A binder for this site faces a mixed chemical problem: it must cover a greasy patch of helix, satisfy the exposed backbone of a strand, and accommodate the acidic side chains around both. The target is a VapC family toxin of a type II toxin-antitoxin system from Thermoproteota, and the binder is a nanobody, numbered sequentially along its chain. All structures and binding effects here are computed, not measured.

Target: MFTVVEYPPSLKYVPEVIYPTKRDYALAIKWQVMLRKRGSPLPAVDLLIAAIAFNRGMELVTLDKHFEAVKQVEPQLRIVNRV

Starting nanobody: QVQLVESGGGLVQAGDSLRLSCAASGRTDSIVMMAWFRQAPGKEREFVAAISWRRDSAYYADSVRGRFTISKDNAKNTVNLRMNSLKSEDTAIYYCAAARKYIRGLFTPEELYSYWGQGTQVTVSS

Co-folded model of the target and the binder:
Amino acid sequence: MFTVVEYPPSLKYVPEVIYPTKRDYALAIKWQVMLRKRGSPLPAVDLLIAAIAFNRGMELVTLDKHFEAVKQVEPQLRIVNRV
Amino acid sequence: QVQLVESGGGLVQAGDSLRLSCAASGRTDSIVMMAWFRQAPGKEREFVAAISWRRDSAYYADSVRGRFTISKDNAKNTVNLRMNSLKSEDTAIYYCAAARKYIRGLFTPEELYSYWGQGTQVTVSS
Repeated sequence: MFTVVEYPPSLKYVPEVIYPTKRDYALAIKWQVMLRKRGSPLPAVDLLIAAIAFNRGMELVTLDKHFEAVKQVEPQLRIVNRV
Repeated sequence: QVQLVESGGGLVQAGDSLRLSCAASGRTDSIVMMAWFRQAPGKEREFVAAISWRRDSAYYADSVRGRFTISKDNAKNTVNLRMNSLKSEDTAIYYCAAARKYIRGLFTPEELYSYWGQGTQVTVSS
């Protein structure tokens, strides 16, 4: 089991490439199906990034309002959008 | 569509300082993070420094911490990299990058950055 290395602001940048898992892709697809039914689909890459953040219990930082549509189908997605 | 243009590269001696600039234009209102990456000959592109557009938080690769300073001017949509105590190992093409989204704590992967400049060459001779 790999422990995820946290990147504090002043400490280290241990390279860990983000690899989407099958679970991340499946969730992004599930969200896109739901969003299309609501008339608010998102770019696939954006949904995958949101799914990666959600599955890891992490926060998505963005000012793009289209991610609010994802919160309507996944209210526990954490979005930080303070300017 | 965001356009990034780097400037300020050049040839300098080891121990010198240099300041790189990156001007952002176009639809910049949704940018949340800007960063510098570099690619030395024969190596993969690597993270150098990043700055949060909103929180003034700066982040540095270990190899440059204490020598490089990233800063921003939100009014001009520019990011600067002041590079002090340059070493031959700092020789690289330096790229400016911008992101509209990132996952908190995971800002170093280049895949998070949607917009890139064409790069500026920095050469540090002995």

The starting nanobody, our first working design, engages mainly through CDR3, which runs along the target's E59 to T62 and reaches helical residues I49, I52 and A53.

## Candidate 1: Y59F+I103M

The binder's Y59, in CDR2, has no steady contact, while I103 in CDR3 nestles against the target's I49, I52, A53 and M58. The candidate is a poorer predicted binder, with no reliable pose. Flexible methionine may fill that patch less snugly than branched isoleucine.

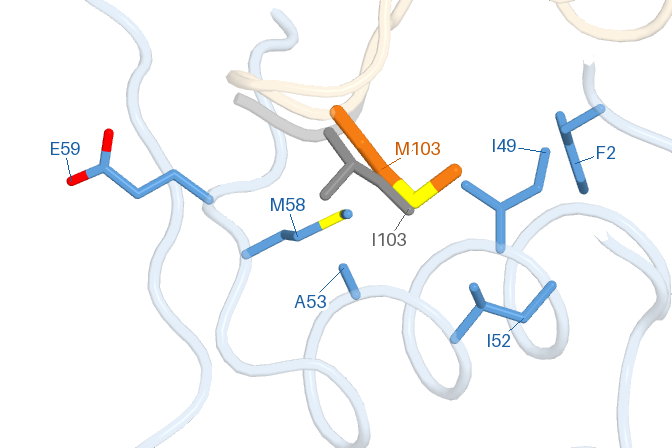
I103M near target I49, I52, A53 and M58, with the old side chain gray, the new one orange and target residues blue. The close-ups each come from a single predicted structure, whose polar contacts are dashed; only those that persist from model to model count as bonds in the text.

## Candidate 2: D29Y+R100G

D29 in CDR1 grazes the target's L63. R100 in CDR3 forms a salt bridge with target D64 and a hydrogen bond to the T62 backbone. The pair is predicted to diminish binding, and the docking becomes uncertain. Glycine offers no side chain for either interaction, a plausible cause.

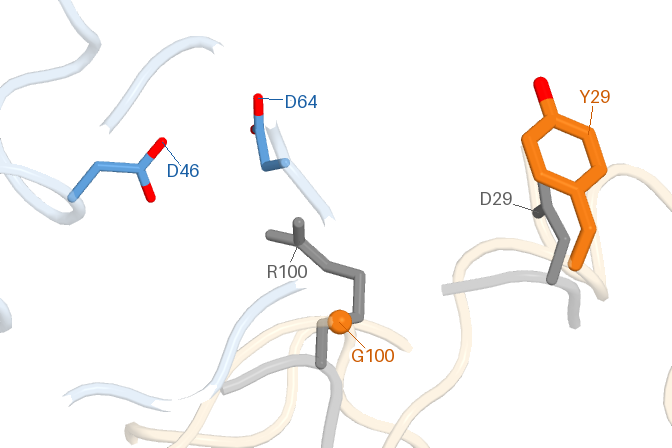
R100G and D29Y, with target D46 and D64.

## Candidate 3: R54E+R104M

R54 in CDR2 brushes the target's R82 and V83. R104 in CDR3 pairs with target E59 through both backbone and charge, and leans on V61. The result is a predicted loss, without a trustworthy pose. Methionine cannot form the salt bridge, which may contribute.

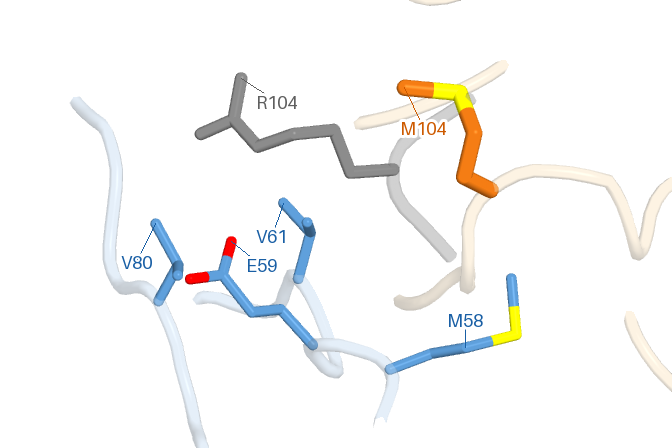
R104M beside target E59 and V61.

## Candidate 4: R100K+Y102R

R100 holds the target's D64 and T62, and nearby Y102 rests on target V61, bonded backbone to backbone. This candidate underperforms in silico and cannot be placed confidently. Lysine keeps the charge but has fewer hydrogen-bonding options, and arginine may cover a valine less well than a ring does.

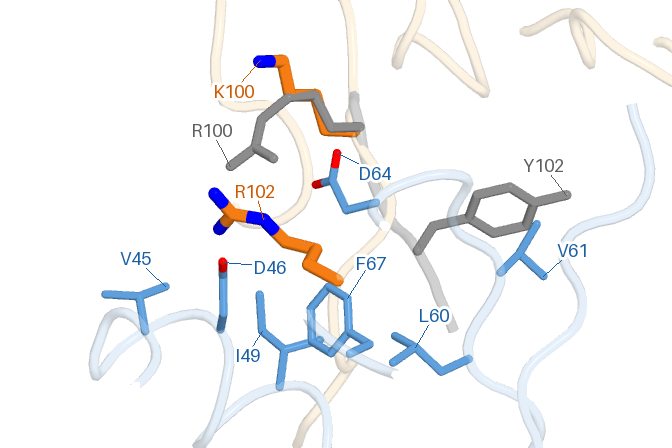
Y102R and R100K overlaid on the earlier pose, near target D46, V61 and D64.

## Candidate 5: T108G+E111I

In CDR3, T108 touches the target's Y13 and E111 has no stable partner. The edits bring a large predicted gain, and this becomes the working design.

The pose shifts: I111 meets target V45, G108 makes no steady contact, and binder V32, K101 and F107 stop packing against T62, D46 and Y7, respectively. Replacing an idle charge with a hydrophobe probably suits this greasy helix, though glycine could also help the loop bend.

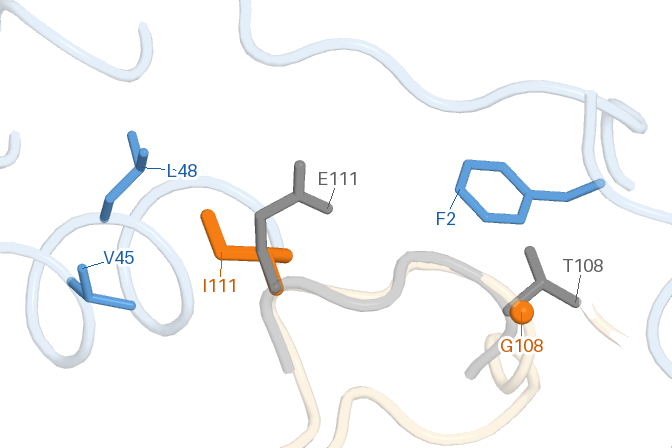
E111I and T108G near target V45 and L48, with the old binder overlaid on the new pose.

## Candidate 6: G105M+E110M

Both sit in CDR3, where G105 skims the target's V5 and V14 and E110 has no lasting contact. The candidate is far less likely to bind, by the model, and no dependable pose emerges. The loop may need glycine's small size or backbone freedom at 105.

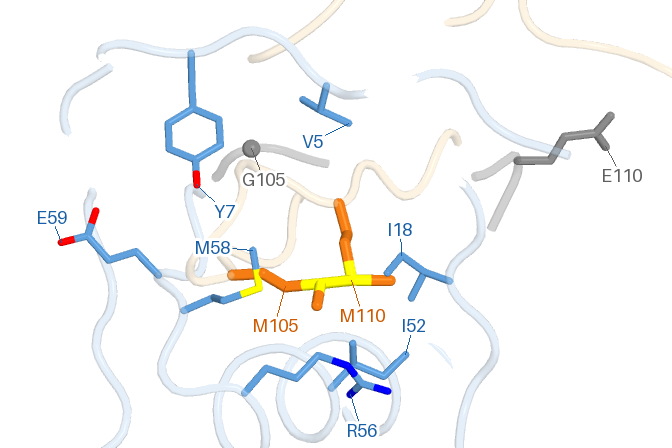
G105M and E110M overlaid on the earlier pose, near target V5, Y7 and M58.

## Candidate 7: K101F+L106T

The CDR3 residue K101 forms a salt bridge with target D46 and lies against I49, L60 and F67, while L106 covers I18 and M58. The pair underperforms in silico.

F101 contacts D46, I49, T62 and F67, and T106 keeps only I18. Binder R100 picks up the D46 salt bridge and I111 reaches I49. Uncovering M58, or crowding a ring against D46, could outweigh these additions.

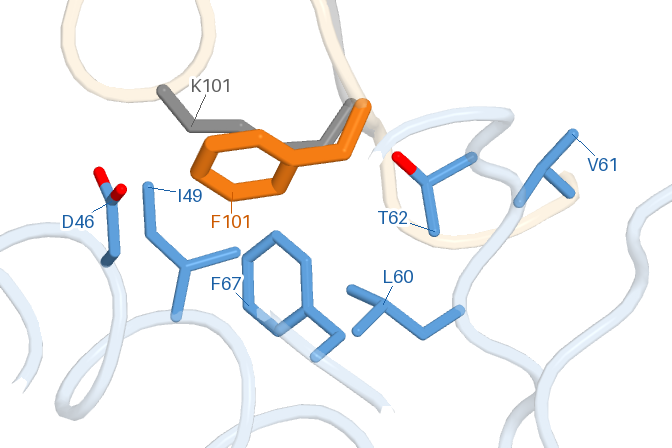
K101F among target D46, I49, T62 and F67.

## Candidate 8: I103P+G108S

I103 occupies the target's patch around I52 and M58, while G108 has no regular partner. The edits are predicted to diminish binding sharply, leaving the pose unresolved. Proline restricts the backbone between two strand-pairing residues, making it the likelier culprit.

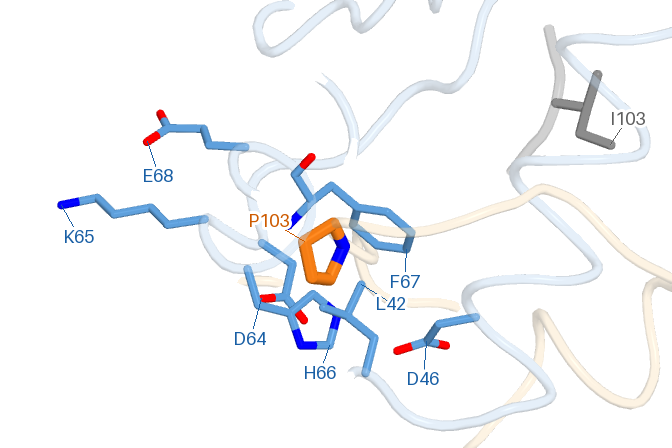
I103P overlaid on the earlier pose, with target D46, D64 and F67.

## Candidate 9: K101A+L112F

K101 again starts against the target's D46, I49, L60 and F67, and L112 in CDR3 touches I49. This is a much better predicted binder, and both edits join the working design.

In a shifted pose, A101 touches only F67, while F112 spans I18 and I49. Binder R100 takes over the D46 salt bridge, and V32 regains T62. A small residue at 101 may let the loop settle while the ring buries more hydrophobic surface, but the two effects cannot be separated.

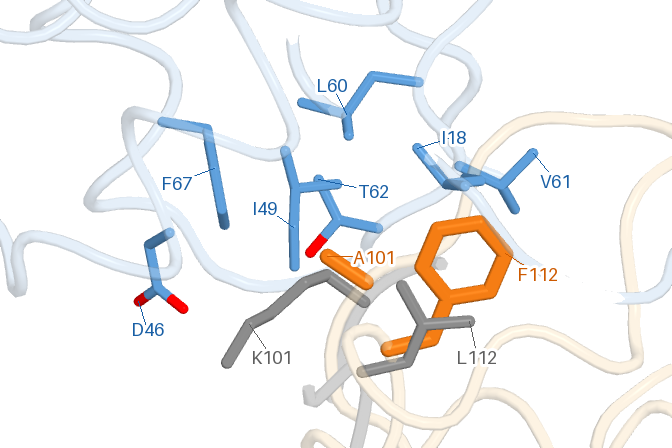
K101A and L112F, with target I18, D46, I49 and F67.

## Candidate 10: Y102F+R104Y

Y102 and R104 pair with the target's strand at V61 and E59. The candidate is less likely to bind, by the model. Both backbone bonds and both V61 contacts survive, but Y104 loses the salt bridge and packing with E59, suggesting that strand pairing needs side-chain support.

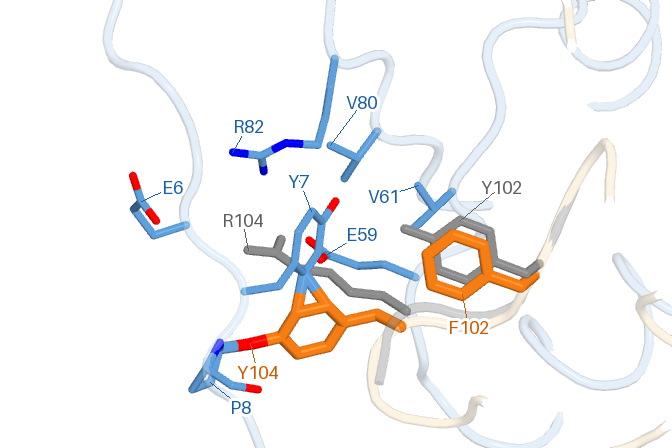
R104Y and Y102F along target E59 and V61.

## Candidate 11: R104Q+G105M

R104 grips the target's E59 and V61, and G105 now has no steady contact. The predicted loss is large. The pose moves, Q104 keeps its backbone bond and packing with E59 but loses the salt bridge and V61, and M105 finds no partner. Lost charge and a constrained loop could both contribute.

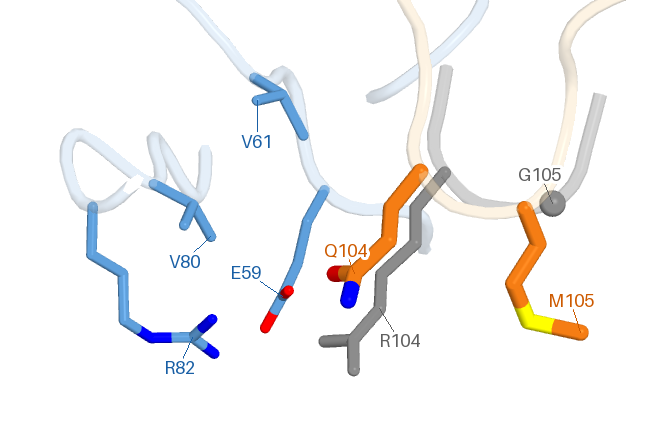
R104Q and G105M, with target E59 and V61.

## Candidate 12: V32I+F107Y

V32 in CDR1 rests on the target's T62 and L63, while F107 in CDR3 has no persistent contact. Predicted binding is essentially unchanged, so the working design stays. As the pose shifts, I32 trades L63 for V61 and Y107 remains free. Both edits largely preserve the original chemistry, which may explain the tie.

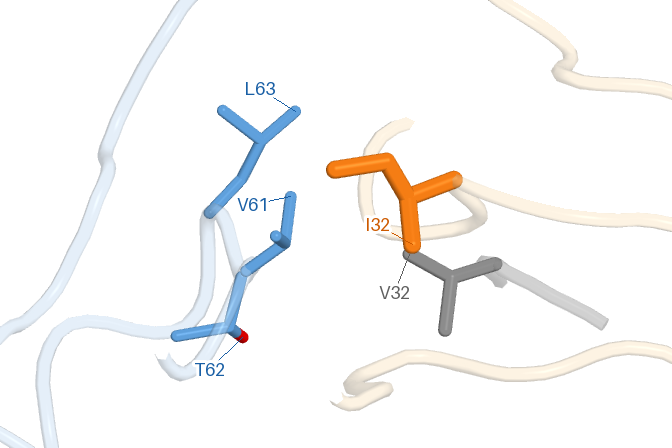
V32I beside target V61, T62 and L63.

## Candidate 13: R54I+G105V

R54 now leans on the target's L63, and G105 has no fixed partner. The candidate is a far poorer predicted binder, with no convincing pose. Branched valine may hinder a bend that glycine allows, although R54I could share the blame.

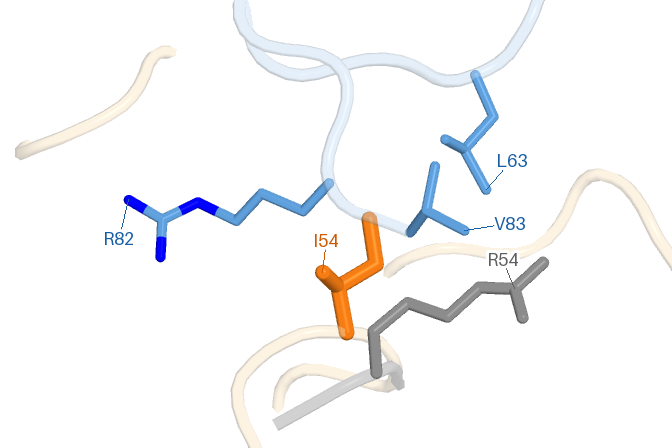
R54I overlaid on the earlier pose, near target L63, R82 and V83.

## Candidate 14: V32T+F112L

V32 covers the target's T62 and L63, and F112 bridges I18 and I49. The pair underperforms badly in silico. T32 only grazes V61 to L63, and L112 just brushes I49. A more polar side chain and a smaller one seem to loosen two hydrophobic contacts at once.

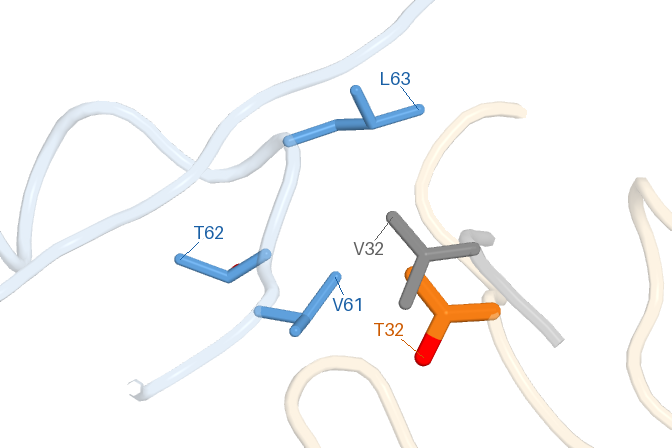
V32T facing target V61, T62 and L63.

## Candidate 15: R55Y+F107Q

Neither R55 in CDR2 nor F107 steadily touches the target. The outcome is a large predicted loss.

In a new pose, Y55 hydrogen-bonds to the target's R82 backbone and touches V83, Q107 meets P15, and F112 reaches I52. Binder R104, however, slips off V61. The added contacts may come at the expense of the strand's fit.

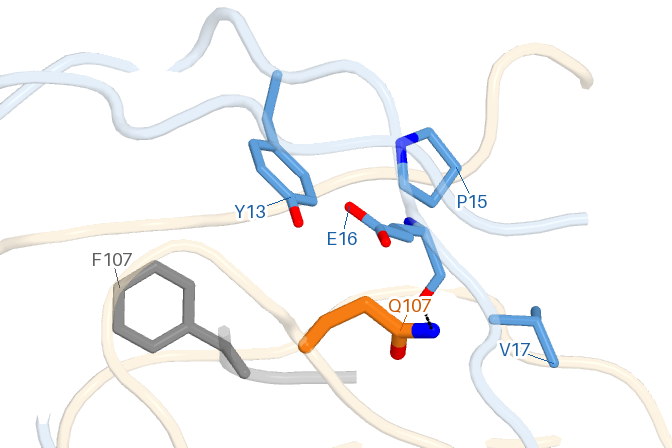
F107Q near target Y13, P15 and E16.

## Candidate 16: V32Y+I111F

V32 sits on the target's T62 and L63, and I111 now rests on L48. The candidate is much less likely to bind, by the model. Y32 adds V61 and F111 reaches F2, P20, I49 and I52, but binder P109 loses I18. The bulky rings may displace the loop despite touching more residues.

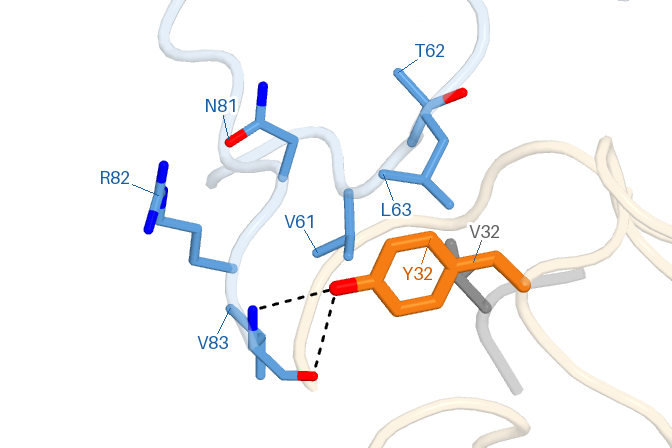
V32Y against target V61, T62 and L63.

## Candidate 17: R55Y+G108A

R55 has no stable contact, and G108 skims the target's P15 and E16. Predicted binding holds about level, and neither edit is kept. The pose shifts, with Y55 on target R82 and V83 and A108 free. Since R55Y is tolerated here, F107Q is the likelier source of candidate 15's loss.

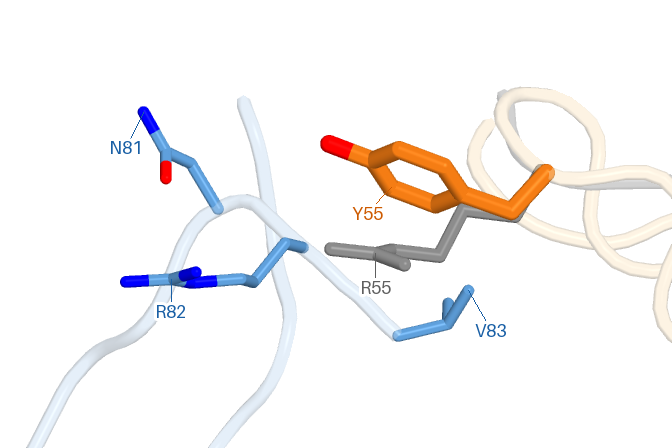
R55Y beside target R82 and V83.

## Candidate 18: Y102F+F107I

Y102 pairs with and covers the target's V61, while F107 has no steady partner. This is a poorer predicted binder. The pose shifts, yet F102 keeps both V61 interactions and I107 stays free, so the contacts do not explain the loss.

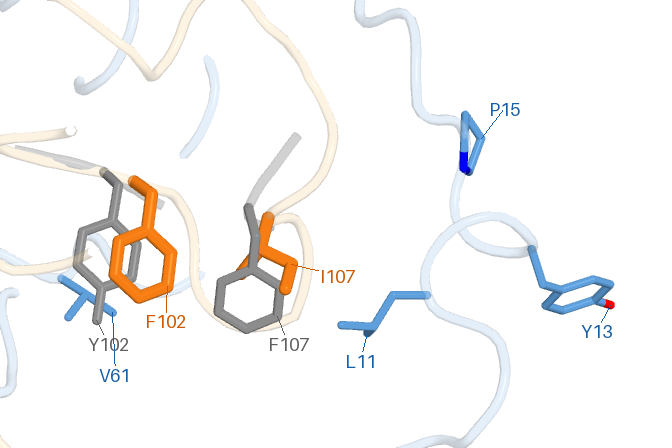
Y102F and F107I, with target Y13, P15 and V61.

## What this target wants

The best design is candidate 9, carrying K101A+T108G+E111I+L112F. It is a far better predicted binder than the start, with a confidently modelled interface.

Final nanobody: QVQLVESGGGLVQAGDSLRLSCAASGRTDSIVMMAWFRQAPGKEREFVAAISWRRDSAYYADSVRGRFTISKDNAKNTVNLRMNSLKSEDTAIYYCAAARAYIRGLFGPEIFYSYWGQGTQVTVSS

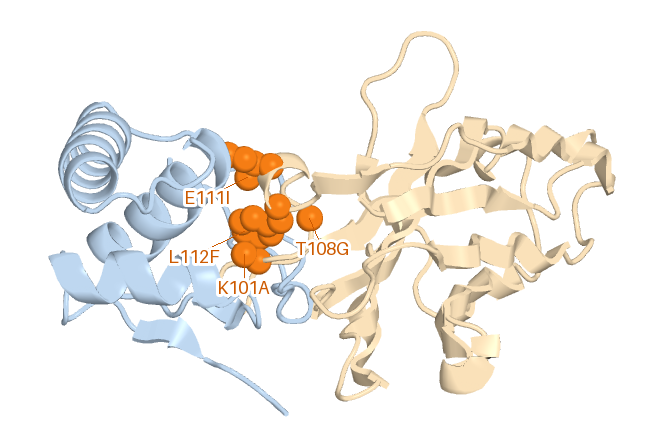
The final complex, target pale blue and binder pale orange, with side chains that differ from the start as orange spheres.

The predictions favor a CDR3 that pairs with the target's strand through Y102 and R104 and answers its acids with arginine: R100 for D46 and D64, R104 for E59. The greasy surface calls for fitted hydrophobes, with binder I103 on I52, A53 and M58, L106 and P109 around I18, I111 on L48, and F112 across I18 and I49. Small residues are favored at binder positions 101 and 108, glycine at 105, and valine or isoleucine at 32.

The same predictions argue against removing either arginine, putting proline at 103, shrinking 112, crowding 32 and 111 with rings, or giving up the rings' chemistry at 102 and 107. Because edits came in pairs, these single-position preferences remain inferences. Extra contacts alone are a poor guide: in the model, they count for little when an existing grip is lost.